An antibody Fv against a DUF1659 domain-containing protein

The surface covered by this antibody Fv lies on a DUF1659 domain-containing protein from Phascolarctobacterium. It takes in strands rich in charged and polar side chains, a helical stretch where alanines and leucines lie beside a lysine and a glutamate, and the adjoining loops.

The target sequence is: MTINQQLIKRSLVINVEDGVNADGSTRTKSRTYSEIKEDSQVDKLFEAGNALAGLMANNMVNIMLNDRSELVEE

The starting Fv is: VH: QVQLVQSGAEVKKPGASVKVSCKASGYTFTDYDIHWVRQAPGQGLEWMGIIWTSSGDTKYAPRLQDRVTMTRDTSTSTVYMELSSLRSEDTAVYYCAREDEGNGVMLYWGQGTTVTVSS VL: DVVMTQSPLSLPVTLGQPASISCKSSQSLLLSDVIALLNWFQQRPGQSPRRLIYEVSSRDSGVPDRFSGSGSGTDFTLKISRVEAEDVGVYYCMQYIQVPFTFGQGTRLEIK

Modelled complex:
Amino acid sequence: MTINQQLIKRSLVINVEDGVNADGSTRTKSRTYSEIKEDSQVDKLFEAGNALAGLMANNMVNIMLNDRSELVEE
Amino acid sequence: QVQLVQSGAEVKKPGASVKVSCKASGYTFTDYDIHWVRQAPGQGLEWMGIIWTSSGDTKYAPRLQDRVTMTRDTSTSTVYMELSSLRSEDTAVYYCAREDEGNGVMLYWGQGTTVTVSS
Amino acid sequence: DVVMTQSPLSLPVTLGQPASISCKSSQSLLLSDVIALLNWFQQRPGQSPRRLIYEVSSRDSGVPDRFSGSGSGTDFTLKISRVEAEDVGVYYCMQYIQVPFTFGQGTRLEIK
């Protein structure tokens, strides 16, 4: 019995600085780009994330993937 | 419910300035940025610029850069667009539009503000 | 600037028939081979523009499924599978890969 993980949705999430919280920590906000192709390469995703962050006024904090997968039996 | 309500119609003479307001409601004002787009009579849409509502930073279309100023007031959740040295070519409907969470462009639109520049 | 060219500029359509609107960009809208940054807007007579489609093919909430978007690189299409009376208006594509954001000239859809 083989169980496979099948990616069904991928989103690119760009977190940027957005001021300071009351406790002095960095406040952040997210921009989420949905409908990323499931077979996209992580190098290209990182490159895209940096380019998209360059269109924003805020300093980039990080680039994340949000993946949803189905576990299936083969 | 997200709403963008703009100030009323303006009639201006060439050389004057106009300041159009756009009041946001139904969401946290500083979470989403505001674009301005105009439409001359019988013509298409022209992007004018964006204001980042949290910081107040702006980026303008190069064609308008030396005549347009965008500001915001976080206490009233309002964005302003000021266009100076008006010409007859600036006669248009001016729209504000809020960005979407990921796409960064223009999901919700104001009702538009007609600016007429005539001598 | 990225130039967006729409065709046709005028599109008379019989009710219940399909409609297709082309949008071409002067450079690729595909960022790093992973996402294409093109939206479609509808402007009904006397109204503000309304976003229909984002990221080439994703319908916004409340947009009927008779609207579909497709395309790649520099060539994009908006299709209406069965035109209804409420679809009358002007349709714009827009690129947002770089500033300034730019729109196509618009396609006026009318019922003949």

Numbering runs sequentially along each chain and follows no antibody scheme. Binder residues are marked heavy-chain or light-chain, and all others belong to the target. Every structure and binding outcome described here is computed, and none has been measured.

Trial 1 combines heavy-chain p.Gly102Glu in CDR-H3 with light-chain p.Ser32Tyr in CDR-L1. The glycine makes a backbone-to-backbone hydrogen bond with target Thr32, and the serine rests against helical Glu47 and Ala48. When both changes go into the binder, predicted affinity holds, and the starting design stays. The glutamate keeps the backbone bond and adds a hydrogen bond to Ser34, while the tyrosine extends the serine's contacts to Lys44. These additions may be too exposed to solvent to count for much.

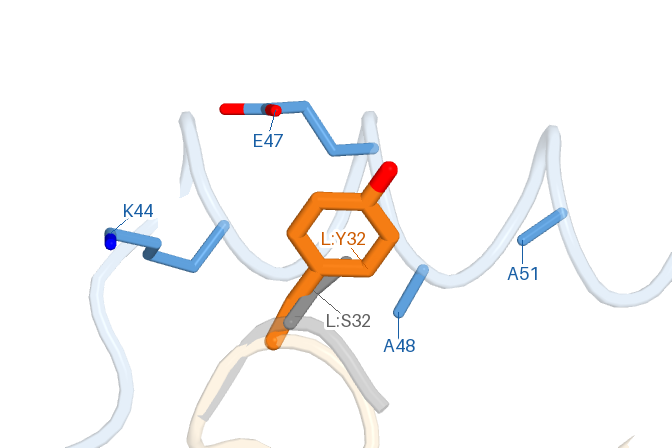
Light-chain p.Ser32Tyr is shown beside target Lys44, Glu47, Ala48 and Ala51, with the old side chain gray, the new one orange and the target residues blue. Only one of the repeated predictions is pictured each time, with dashes for its possible hydrogen bonds; the discussion ignores those that don't recur across predictions.

Trial 2 makes light-chain p.Val34Leu in CDR-L1, where the valine sits against target Ser40, Lys44 and Leu45. The variant is predicted to lose affinity and is set aside. It cannot be placed reliably on the target, so its contacts are unknown. One possibility is that the site suits a short, branched side chain and has little room for a longer one.

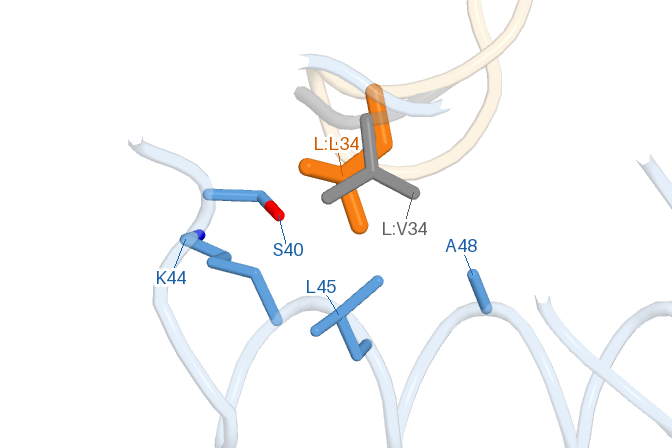
Light-chain p.Val34Leu is shown with target Ser40, Lys44, Leu45 and Ala48.

Trial 3 pairs heavy-chain p.Trp52Leu in CDR-H2 with heavy-chain p.Gly102Asp. The tryptophan lies on target loop residues Met56 and Ala57, and the glycine has its backbone bond to Thr32. Relative to the best design so far, the pair makes the modelled interaction stronger, and both changes are kept. The leucine only grazes Asn58, and the aspartate only grazes Thr32. Heavy-chain Ile50 now meets Met56, although heavy-chain Glu99 loses its salt bridge to Arg31. Removing the bulky ring may let neighbouring residues settle, but the contacts do not clearly explain the gain, and neither change can be credited alone.

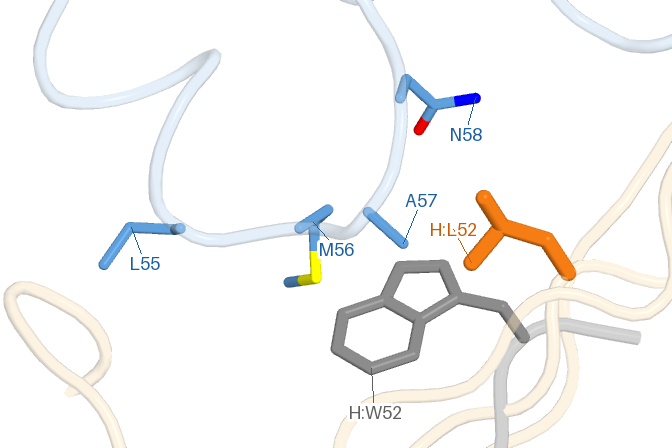
Heavy-chain p.Trp52Leu is shown with target Leu55, Met56, Ala57 and Asn58.

Trial 4 makes light-chain p.Ala36Asp, at a CDR-L1 position with no lasting target contact. This change improves predicted affinity and is carried forward. The aspartate forms a salt bridge with Lys37 in a target loop, and the bridge from heavy-chain Glu99 to Arg31 returns. The likely reason is charge complementarity, since a carboxylate can pair with a lysine that the methyl group leaves unengaged.

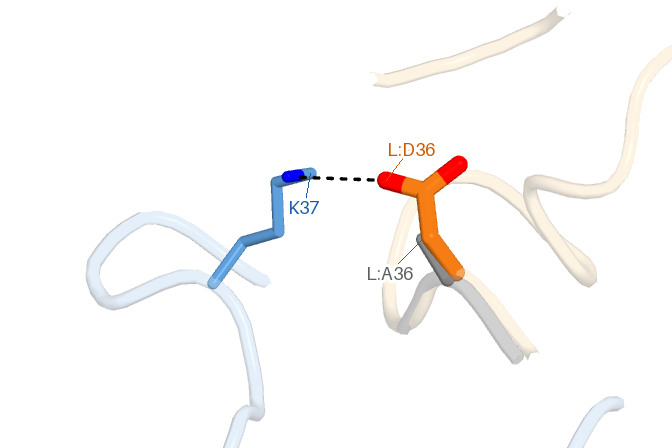
Light-chain p.Ala36Asp is shown with target Lys37.

Trial 5 brings together heavy-chain p.Gly104Trp in CDR-H3 and light-chain p.Val34Trp. The glycine brushes target Arg31. The valine lies against Ser40, Lys44 and Leu45, and by now shares a backbone hydrogen bond with Lys37. With both tryptophans in the binder, predicted affinity falls sharply, and neither is kept. The heavy-chain ring leans on Arg31, while the light-chain ring reaches Leu12, Tyr33, Ile36, Leu45 and Ala48. The backbone bond to Lys37 disappears, and nearby binder residues lose contact with Tyr33, Glu47 and Ala51. The added bulk probably displaces the loops, though the share due to each ring is unknown.

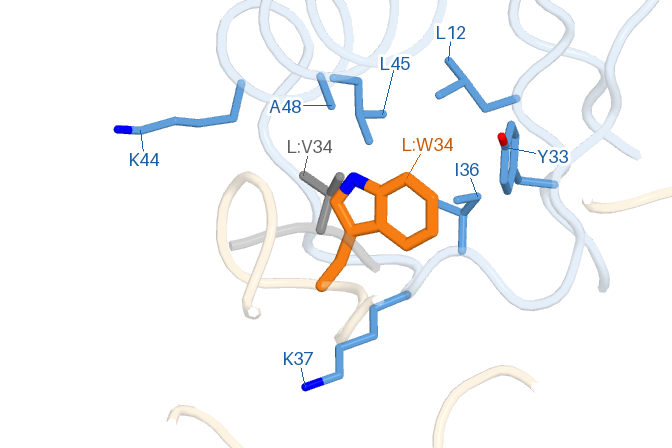
Light-chain p.Val34Trp is shown among target Leu12, Tyr33, Ile36, Lys37, Lys44, Leu45 and Ala48.

Trial 6 alters CDR-L3 with light-chain p.Tyr96Asn and p.Val99Leu. The tyrosine makes only glancing contact with target Tyr33 and Leu55, and the valine rests on Leu55. The variant is predicted to gain affinity and becomes the best design so far. Both new residues keep much the same contacts as the old. Elsewhere, heavy-chain Lys59 gains a hydrogen bond to the Met56 backbone and contact with Ala57, heavy-chain Asp33 is no longer close to the like-charged Asp18, and light-chain Phe101 leaves Leu55. The benefit may come from a small reseating of the Fv, and it cannot be assigned to either change.

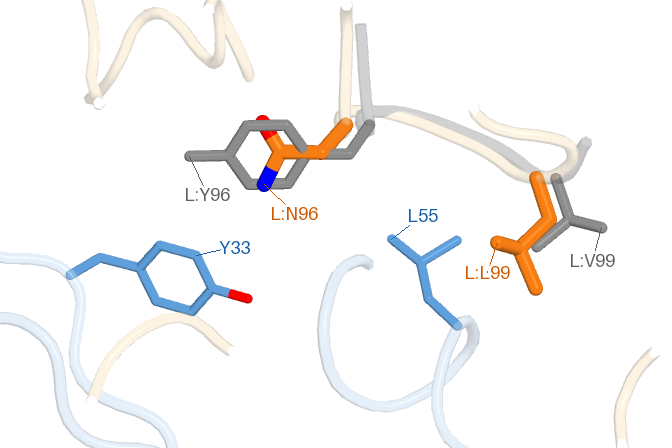
Light-chain p.Tyr96Asn and p.Val99Leu are shown with target Tyr33 and Leu55.

Trial 7 combines heavy-chain p.Asp102Tyr with light-chain p.Ser32Trp. At this stage the aspartate lies against target Thr32 and shares a backbone hydrogen bond with it, while the serine touches Ala48 and hydrogen-bonds to Glu47. Compared with the best design so far, the computed interaction is neither stronger nor weaker, and the pair is not adopted. The tyrosine retains only the backbone bond. The tryptophan covers Lys44, Glu47 and Ala48 without the serine's hydrogen bond, and light-chain Asp33 gains a salt bridge to Lys44. Gains and losses plausibly cancel.

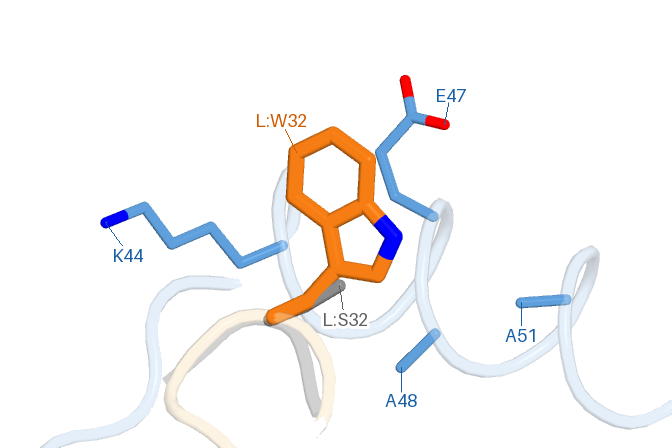
Light-chain p.Ser32Trp is shown with target Lys44, Glu47, Ala48 and Ala51.

Trial 8 makes heavy-chain p.Ser54Arg in CDR-H2, where the serine hydrogen-bonds to Asp18 on a target strand. The change leaves predicted affinity about as it is, and the serine stays. The arginine forms a salt bridge with Asp18 but also lies against the positive Arg27, which loses its hydrogen bond to the backbone of heavy-chain Thr30. On a patch of mixed charge, the new attraction seems to be offset by repulsion.

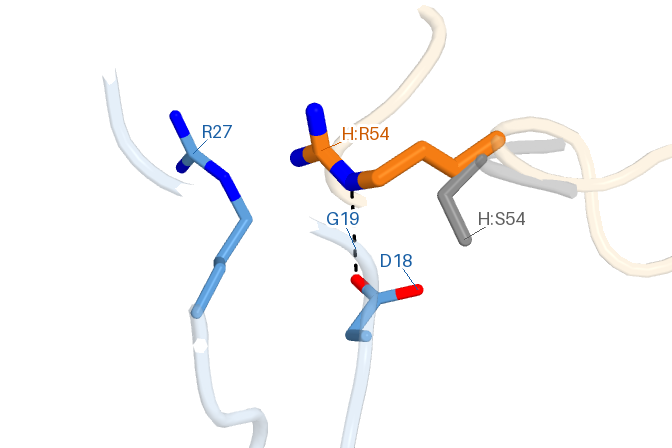
Heavy-chain p.Ser54Arg is shown with target Asp18, Gly19 and Arg27.

Trial 9 makes light-chain p.Leu31Tyr in CDR-L1. The leucine occupies a nonpolar patch formed by target Ala48, Ala51 and Leu52. When tyrosine takes its place, modelled affinity falls steeply, and the change is dropped. The ring touches the same residues, but neighbouring light-chain Ser32 loses both its hydrogen bond and its packing with Glu47. A long, flat ring with a polar tip probably fits this patch less well than leucine does, even though its partners are unchanged.

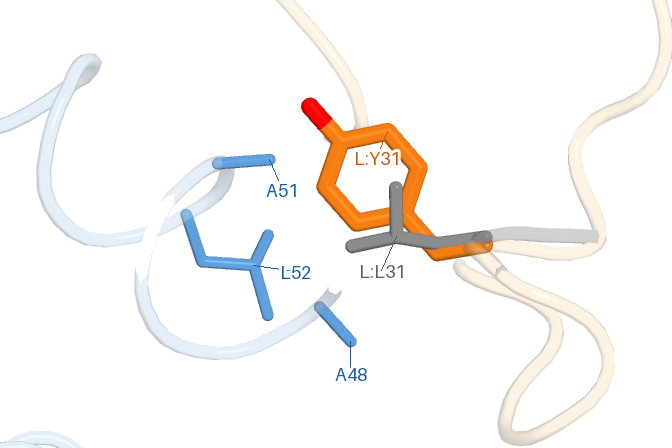
Light-chain p.Leu31Tyr is shown with target Ala48, Ala51 and Leu52.

Trial 10 makes heavy-chain p.Asp102Gln, replacing the aspartate that rests on target Thr32 and bonds to its backbone. The variant is expected to keep about the affinity of the best design so far, which remains in place. Glutamine preserves the backbone bond and gives up the packing, suggesting that neither that packing nor the negative charge is essential.

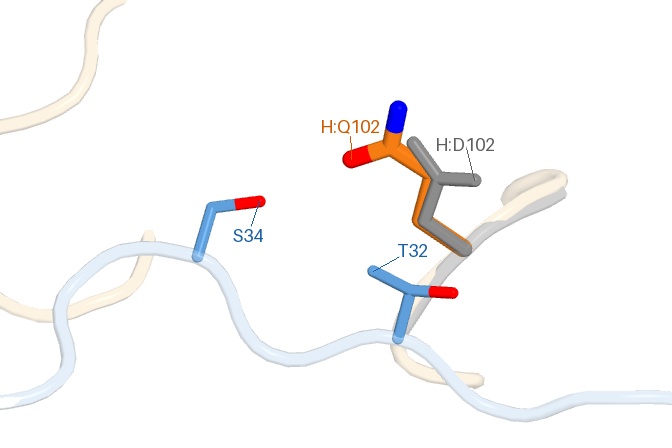
Heavy-chain p.Asp102Gln is shown with target Thr32 and Ser34.

Trial 11 makes light-chain p.Leu31Trp, at the leucine lying on target Ala48, Ala51 and Leu52. Relative to the best design so far, this makes the predicted interaction far weaker, and the leucine is retained. The tryptophan holds only Ala51. Light-chain Leu37 picks up Leu52, and the packing of light-chain Ser32 shifts from Glu47 to Lys44. Together with the tyrosine result, this suggests that the patch selects for a compact aliphatic shape and that a larger hydrophobic surface is no substitute.

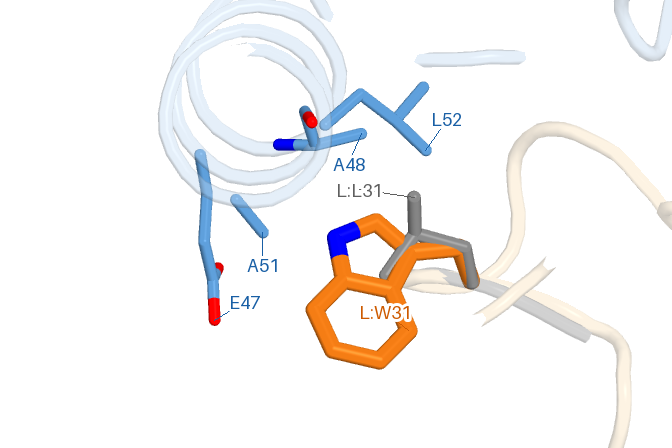
Light-chain p.Leu31Trp is shown with target Glu47, Ala48, Ala51 and Leu52.

Trial 12 makes light-chain p.Ile97Lys in CDR-L3, where the isoleucine scarcely reaches target Leu55. The change leaves computed affinity essentially unaltered and is not taken up. The lysine's contact with Leu55 is just as faint. Tolerance of such different chemistry suggests a side chain at the margin of the interface.

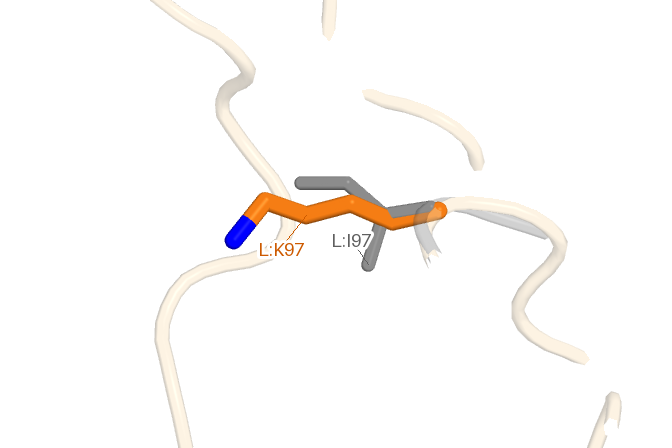
Light-chain p.Ile97Lys is shown with no target residue near enough to be drawn.

Trial 13 pairs light-chain p.Ile35Tyr in CDR-L1 with light-chain p.Leu99Gly. The isoleucine nestles against target Tyr33, Glu35 and Ile36, and the leucine against Leu55. When both changes enter the binder, predicted affinity drops greatly, and they are discarded. The modelled arrangement is too uncertain for contacts to be read. Tyrosine may crowd its site, and glycine removes a nonpolar side chain while adding flexibility, so either or both could be responsible.

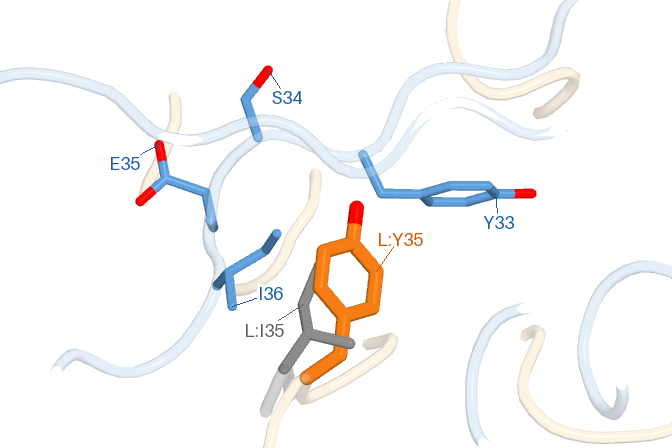
Light-chain p.Ile35Tyr is shown with target Tyr33, Ser34, Glu35 and Ile36.

Trial 14 changes adjacent CDR-L1 residues with light-chain p.Leu30Tyr and p.Leu31Pro. The first leucine lies along target Lys37, and the second on Ala48, Ala51 and Leu52. The variant is predicted to lose a great deal of affinity and is not kept. The tyrosine finds no stable contact, and the proline misses Ala51. Heavy-chain Asp102 and Asn103 also lose their packing against target Thr32 and Tyr33. Proline restricts the backbone and may reshape the loop, but its effect cannot be separated from the tyrosine's.

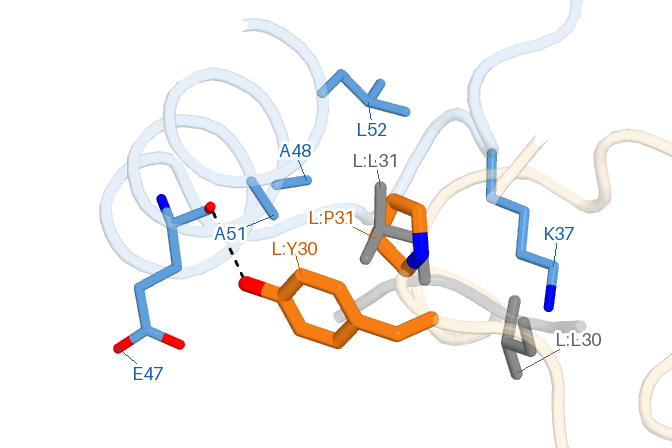
Light-chain p.Leu30Tyr and p.Leu31Pro are shown with target Lys37, Glu47, Ala48, Ala51 and Leu52.

Trial 15 makes heavy-chain p.Asp102Glu, lengthening the acidic residue that touches target Thr32 and pairs with its backbone. Against the best design so far, the modelled interaction is about equally strong, so the aspartate stays. Glutamate keeps the backbone bond and loses the packing, as glutamine and tyrosine do. Recognition here appears to rely mainly on backbone atoms, which all these residues share.

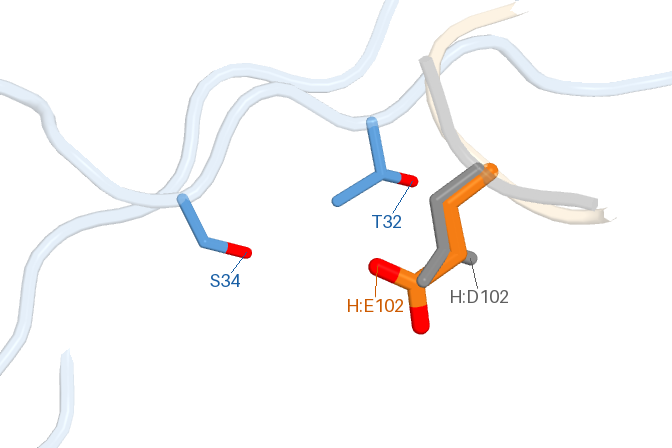
Heavy-chain p.Asp102Glu is shown with target Thr32 and Ser34.

The best design overall is the one reached in trial 6, and it is predicted to bind far better than the start. It carries heavy-chain p.Trp52Leu and p.Gly102Asp together with light-chain p.Ala36Asp, p.Tyr96Asn and p.Val99Leu.

Its sequence is: VH: QVQLVQSGAEVKKPGASVKVSCKASGYTFTDYDIHWVRQAPGQGLEWMGIILTSSGDTKYAPRLQDRVTMTRDTSTSTVYMELSSLRSEDTAVYYCAREDEDNGVMLYWGQGTTVTVSS VL: DVVMTQSPLSLPVTLGQPASISCKSSQSLLLSDVIDLLNWFQQRPGQSPRRLIYEVSSRDSGVPDRFSGSGSGTDFTLKISRVEAEDVGVYYCMQNIQLPFTFGQGTRLEIK

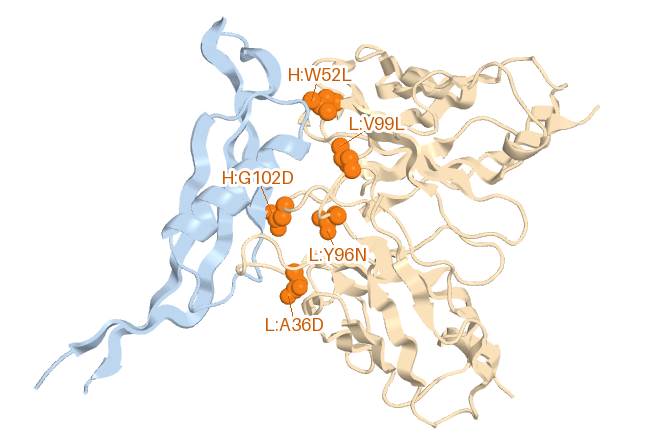
The whole final complex is shown with the target pale blue, the binder pale orange and the side chains that differ from the start as orange spheres.

Against this target, the predictions favor a CDR-L1 with closely fitting aliphatic side chains. Light-chain Leu31 covers target Ala48, Ala51 and Leu52; light-chain Val34 meets Ser40, Lys44 and Leu45; and light-chain Ile35 lies against Tyr33, Glu35 and Ile36. They also favor an acid at light-chain position 36 to pair with target Lys37, the only gain traced to a single change. Leucine at heavy-chain position 52 with aspartate at 102, and asparagine at light-chain position 96 with leucine at 99, are supported as pairs.

On the strands, the favored design matches heavy-chain Asp31, Asp33 and Glu99 to target Arg27, Lys29 and Arg31, and offers the small polar heavy-chain Ser54 to Asp18. Heavy-chain position 102 accepts several side chains while its backbone bonds to Thr32, and light-chain positions 32 and 97 also appear tolerant, with no predicted gain from the replacements tried. The predictions argue against aromatic rings at light-chain position 31 and side chains larger than valine at light-chain position 34. With less certainty, because these changes come in pairs, they also disfavor tyrosine at light-chain positions 30 and 35, proline at light-chain 31, glycine at light-chain 99 and tryptophan at heavy-chain 104.